# A minibinder against a putative zinc protease domain

Target sequence: MDSKQINNIQSITPIGWREWIYLPTYDDFPLKAKVDTGARTSALHATEIIEYDKGNNKWVSFILTQEENSTKIKTRLIEHKKIINSFGDTEIRPLIKLKIRLGKISWKTKVTLTTRNKMTYPMLLGRNSLLRKHLIYAHKSYLAGRMKNHNQ

Starting binder sequence: MTIKEYEEELKKYGAKDVVIIPKKDKDGLVTQFIWNFKVNGDKAQVVVKVEKPQPDIEPPEEETKEVLSRVLNHLQQ

Predicted complex (target, then binder):
Amino acid sequence: MDSKQINNIQSITPIGWREWIYLPTYDDFPLKAKVDTGARTSALHATEIIEYDKGNNKWVSFILTQEENSTKIKTRLIEHKKIINSFGDTEIRPLIKLKIRLGKISWKTKVTLTTRNKMTYPMLLGRNSLLRKHLIYAHKSYLAGRMKNHNQ
Amino acid sequence: MTIKEYEEELKKYGAKDVVIIPKKDKDGLVTQFIWNFKVNGDKAQVVVKVEKPQPDIEPPEEETKEVLSRVLNHLQQ
């Protein structure tokens, strides 16, 4: 290994409380993500969530929207996950597995799909999705980089 | 090392307001530790996932030493 690879393995990766995340499987579709270590499981704001059978497997179709851009995704449905909010209310959400990229690092993580109307940060990045090398600064933003084609 | 010993080590290297909190899954097993601290006045967090969920609230040595080394190196920058 060269020294850069060794340094990356042993170095902390600082990130802010909000970051740009990309979906490599879907043409690097960009999402603003809020990092929330209080949440265990990551969540994606999605619309038009449709579950269907394909062969012997369960699938889900949905639309992700980031500002004025949208993409339609079809992927395997892992299960339905019970989510309990701070008021004790429950919600049953589809759970999927998604490859994400933050900065130069890509990895697969599980995310739930929700229809809640919070468009500022379509993705909530929970602690189960974080890597041990991540250090989250509560008052910094976009330390892993800005969206390349973002005009705002 | 205990949670308090890790907190003191972070303080020796300049971290302030250090609190390490164990997090449990639905079965009561510890799966993660959240490190809360300040770096030059900025609040920061690290999530240390353990490789094997455990009933003990003391941090597992190998996973924790890995993260500690990375954080201490960062604090000295």

The target was a putative ATP-dependent zinc protease domain-containing protein from a Marinimicrobia bacterium, possibly a single domain of it. The site centred on the target's strand H134–Y137, flanked by the stretch R127–K133, the segment Q10–P14 and the loop residues T37 and R40.

In the 77-residue starting binder, strand 3 paired with the target through backbone hydrogen bonds, from binder K43 to target A138 and from binder Q45 to target I136. Strands 1 and 2 reached target R127, while helix 2 lay against target I12 and R132.

All structures and outcomes were computed rather than measured, with each change judged by its modelled interface. Every step made replacements in the running best binder and was compared with it.

## V46 and the glutamates near target R132

Step 1 was V46→R, in strand 3, where the valine had packed on target L135. The variant ranked far lower, and no reliable binding pose emerged. A long, charged side chain was probably a poor match for this nonpolar spot beside the paired strands.

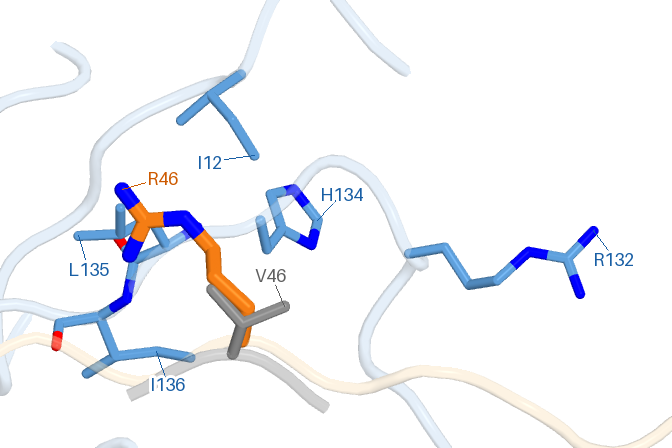
V46→R laid onto the earlier pose near target L135, with the old side chain gray, the new one orange and target residues blue. Only one of the repeated predictions is pictured each time, with dashes for its possible hydrogen bonds; the text counts only contacts that most of the models share.

Step 2 combined E51→Q/E63→H. The binder's loop residue E51 had only grazed target R132, while E63 in helix 2 had packed on it. Together the replacements were predicted to be severely damaging, and the binder could not be placed with confidence. Both removed negative charge near the arginine, a possible cause, though their effects could not be separated.

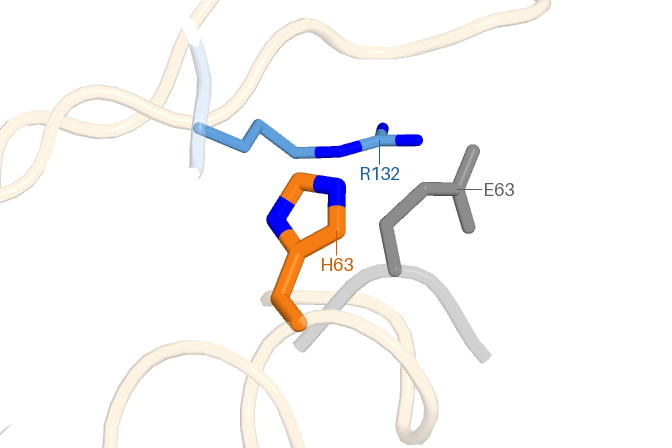
E63→H beside target R132, superimposed on the earlier pose.

In step 3, E66→K changed the helix 2 glutamate that formed a salt bridge with target R132. This ranked far below the running best and left the pose uncertain. The charge reversal presumably turned attraction to the arginine into repulsion.

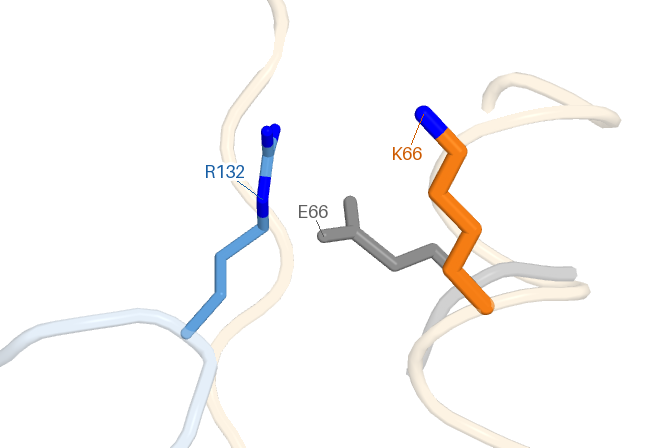
E66→K and target R132, with the variant laid onto the earlier pose.

## The surface around target T37 and R127

Step 4 made K24→Q/V47→D. In strand 1, the backbone of K24 had hydrogen-bonded to target R40; in strand 3, V47 had packed on target T37 and R127. The pair ranked much lower, without a dependable pose. Glutamine could in principle keep a backbone bond, so suspicion fell more on the aspartate, which would be costly to bury even near an arginine. Neither was tested alone.

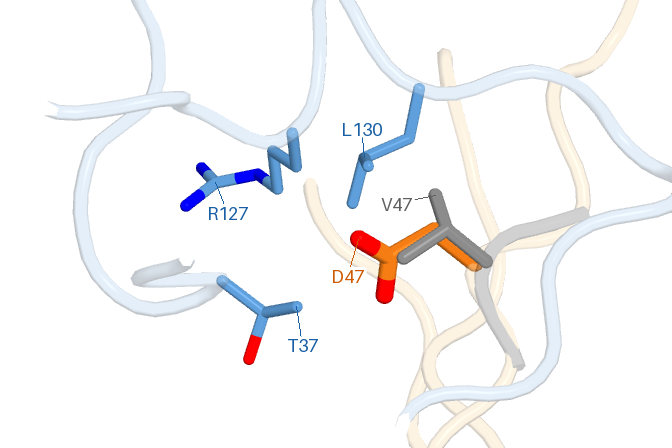
V47→D overlaid on the earlier pose, with target T37, R127 and L130.

Step 5, V46→Y/V47→T, altered the neighbouring binder valines, the first resting on target L135 and the second on target T37 and R127. The predicted damage was large, and no clear docking arrangement remained. Tyrosine added bulk, while threonine kept valine's shape but exchanged a methyl group for a hydroxyl. Either might have disturbed the nonpolar packing.

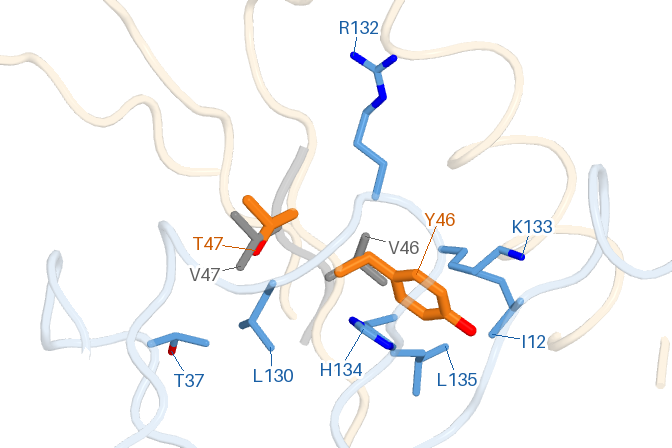
V46→Y/V47→T placed on the earlier pose, near target T37, R132 and L135.

V47→A/E51→D followed in step 6, shortening both the valine on target T37 and R127 and the glutamate at the fringe of target R132. The design ranked far lower and had no trustworthy pose. Since the charge at binder position 51 was preserved, lost packing or reduced reach seemed more likely explanations.

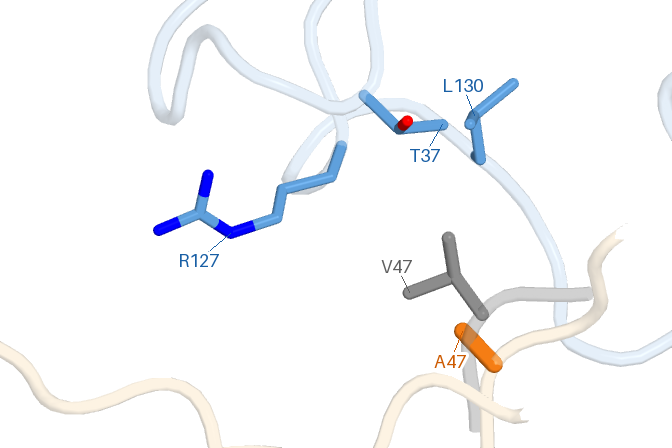
V47→A among target T37, R127 and L130, laid onto the earlier pose.

Step 7 made V47→A alone, trimming the same contact with target T37 and R127. It too was predicted to be highly damaging, again with the placement unresolved. The alanine was therefore enough to account for the previous result. Valine's branched side chain probably supplied packing that a methyl group could not, and it also suits a β-strand better.

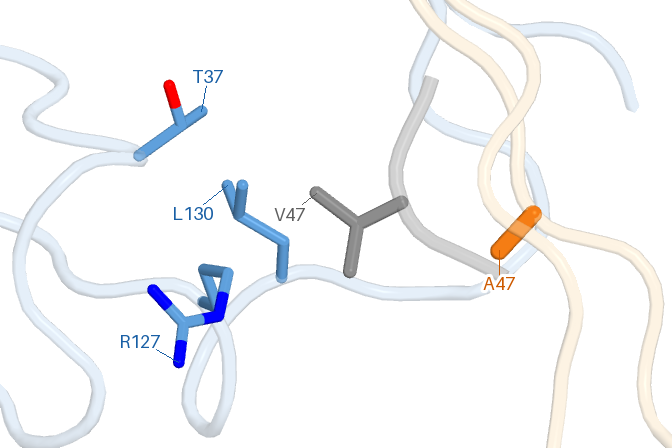
V47→A with target T37, R127 and L130.

Step 8 paired I34→Y/E51→V. Both old residues were peripheral: I34 in strand 2 had brushed target T37 and R127, and E51 had brushed target R132. The variant ranked far lower and yielded no convincing pose. Such light contacts did not explain the loss, although crowding by the ring or removal of the acid might have contributed.

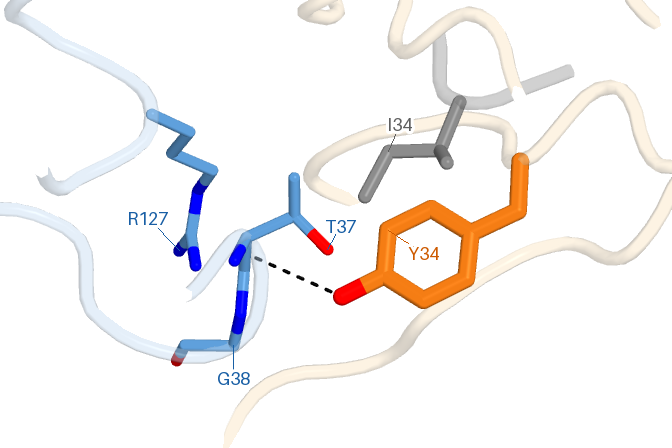
I34→Y near target T37, G38 and R127.

## The flanks of the paired strands

Step 9 was K49→L, in strand 3. The lysine had hydrogen-bonded to the backbone of target N128 and L130, and its own backbone had bonded to target R132. The replacement ranked lower. L49 packed on target L131 but made none of those bonds. Binder V46 and H74 gained packing on target I12 and P14, respectively, while V47 left target T37 and both E63 and E66 lost target R132. Nonpolar contact apparently could not substitute for an amino group able to donate hydrogen bonds to the target's backbone.

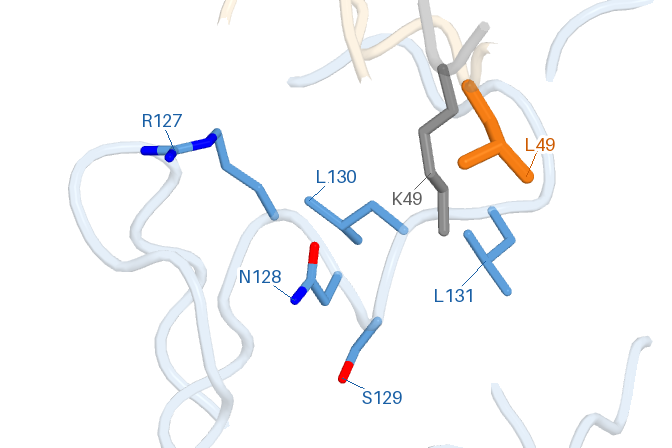
K49→L beside the target stretch R127–L131.

Step 10 introduced V39→I in strand 2, where the valine had scarcely reached target Y137. This was predicted to be advantageous, and the variant became the running best. I39 packed on the tyrosine. Its extra carbon probably closed a small gap while keeping the branched, nonpolar character suited to a strand.

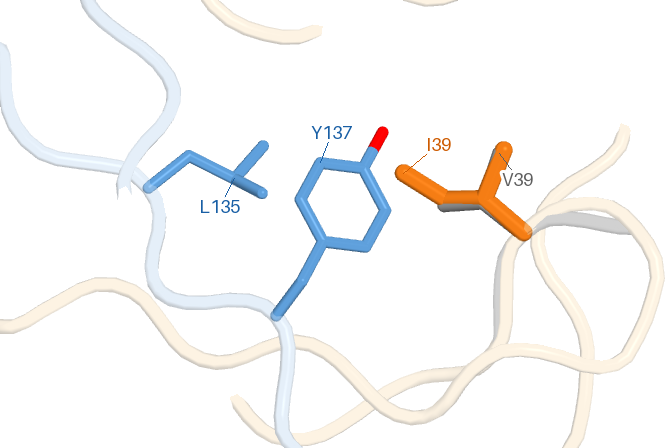
V39→I next to target L135 and Y137.

Step 11 applied V46→Y/K49→W to the binder now carrying I39. V46 had packed on target L135, and K49 had packed on target N128 while hydrogen-bonding to target N128, L130 and R132. The combination ranked far below the running best.

Y46 packed on target R132, H134 and L135 and bonded to the R132 backbone, while W49 packed on target L130–R132 without the lysine's hydrogen bonds. In helix 2, R70 gained a bond to the target R132 backbone, but E63, V67 and the E66 salt bridge all lost hold of that residue. The rings may together have displaced the helix, offsetting their added packing.

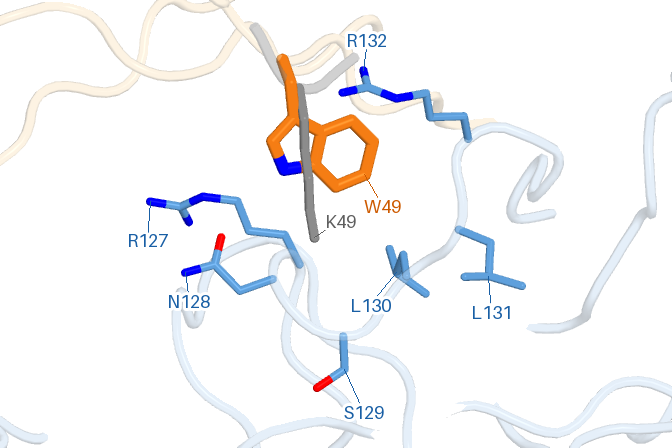
K49→W against the target stretch R127–R132.

Step 12 made K23→E/Q45→E. K23 in strand 1 had packed on target R127. Q45 had packed on and hydrogen-bonded to target T37, besides pairing with the backbone of target I136. The replacements were predicted to be strongly damaging. Yet E23 formed a salt bridge with target R127, and E45 retained the glutamine's contacts. Farther away, binder K49 lost its backbone bond to target R132, and binder E51 lost a salt bridge that it had made with that arginine in the running best. The local contacts did not explain the result, though partly burying a charge at position 45 was one possibility.

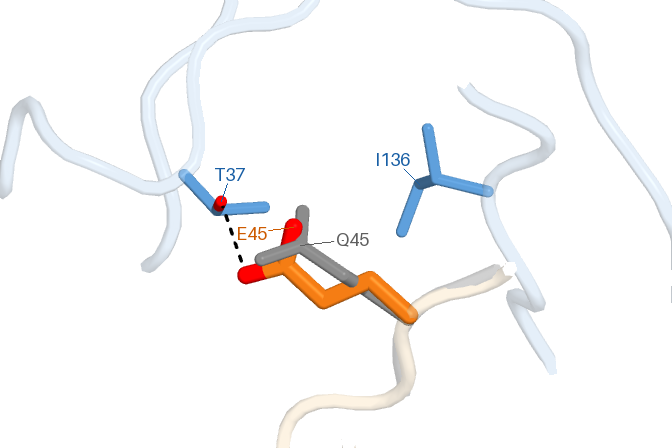
Q45→E with target T37 and I136.

In step 13, Q32→N/R70→Y changed strand 2 and helix 2. Q32 had hydrogen-bonded to target R127 and N128 and packed on R127; R70 had packed on target Q10, S11, I12 and K133. The design ranked lower. Y70 kept the same packing partners, while N32 lost the hydrogen bond to R127. Binder K49 also lost its bonds to target L130 and R132, and binder V71 left target I12, despite some new packing along the target strand. Asparagine's shorter reach may have mattered, but the tyrosine could not be excluded.

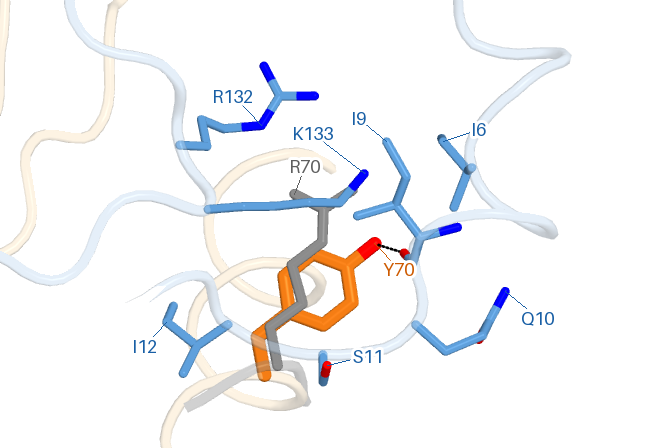
R70→Y near target Q10, S11, I12 and K133.

## Strand 3 and helix 2

Step 14 repeated V46→R, now in the I39 background, replacing the valine on target L135. Once more it ranked far lower and produced no reliable pose. The added packing on target Y137 evidently did not compensate for a large, charged residue here.

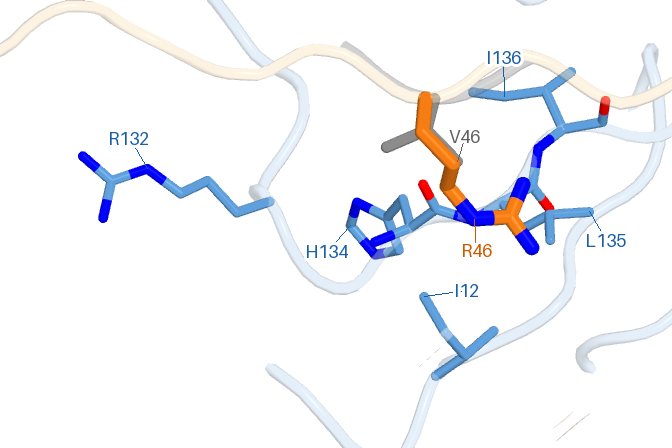
V46→R laid onto the earlier pose, near target I12, R132 and L135.

Step 15 was V46→S/K49→I, affecting the same packing on target L135 and the lysine's bonds to target N128, L130 and R132. A large drop in rank followed. S46 only skimmed target R132, H134 and L135, and I49 made no consistent contact. Binder V47 lost target T37, and binder E51 and E63 lost target R132. Serine was probably too small and polar to replace the valine, and isoleucine could not replace the amino group, though their shares of the loss were unknown.

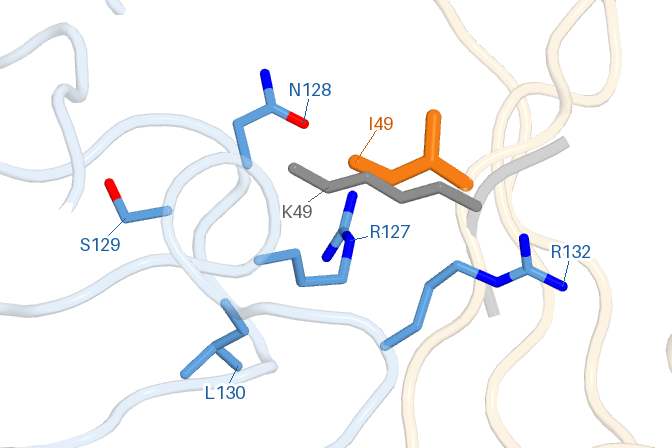
K49→I near target N128, L130 and R132.

Step 16 made T64→V/Q76→K in helix 2, where neither old residue had steadily touched the target. The variant ranked higher and became the running best. The new side chains also stayed clear of the target, but contacts shifted elsewhere. Binder I39 gained packing on target L135 as binder F37 lost it, and binder D42 exchanged its salt bridge with target K140 for a bond to the target H139 backbone. Binder V47 left target T37, and binder K23 sat close to the like charge of target R127. An indirect effect on the binder's fold was plausible, but the contacts did not explain the gain, and neither replacement could be credited alone.

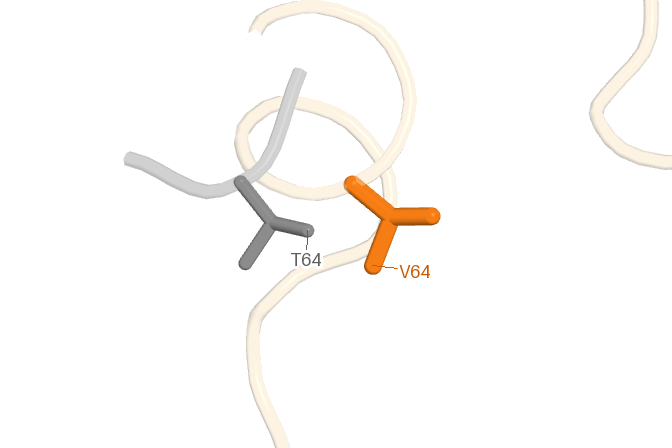
T64→V with the old binder laid onto the new pose and no target residue close enough to be drawn.

Step 17 applied I39→V/A44→R to the binder carrying I39, V64 and K76. Both I39 and A44, the latter in strand 3, had packed on target L135 and Y137. The pair was predicted to be very damaging, and the pose became uncertain. Valine had been compatible with docking in the starting design, so the likelier cause was arginine crowding the alanine's small nonpolar space, although it was not tested alone.

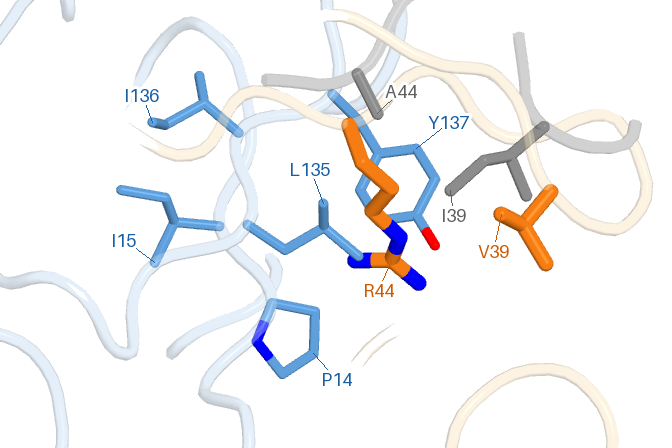
I39→V/A44→R superimposed on the earlier pose, near target P14, L135 and Y137.

## What the target wants

The best design overall came from step 16 and carried V39→I/T64→V/Q76→K. It ranked far higher than the start, with a confidently predicted interface.

Final binder sequence: MTIKEYEEELKKYGAKDVVIIPKKDKDGLVTQFIWNFKINGDKAQVVVKVEKPQPDIEPPEEEVKEVLSRVLNHLKQ

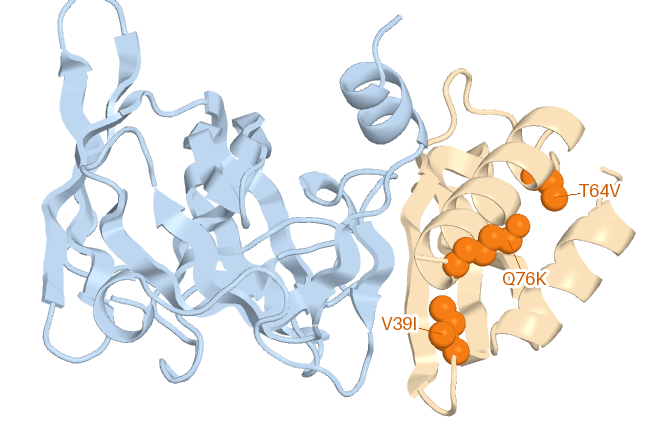
The whole final complex, with the target pale blue, the binder pale orange and the side chains that differ from the start as orange spheres.

The predictions favored backbone pairing through binder K43 and Q45, surrounded by closely fitted nonpolar side chains. Target L135 and Y137 were best served by isoleucine at binder position 39, alanine at 44 and valine at 46, and target R127 by valine at 47. Variants with larger, smaller or charged residues at 46 or 47 all ranked far lower, although many carried a second replacement.

Around this core, the predictions favored lysine at binder position 49 for hydrogen bonding to the target backbone at N128, and glutamate at 66 opposite target R132. Evidence for keeping binder Q32, Q45, E51, E63 and R70 came only from combined replacements, as did support for V64 and K76 away from the interface. The changes to avoid were reversing the charge at 66, trading the lysine at 49 for nonpolar packing, and crowding or hollowing out strand 3.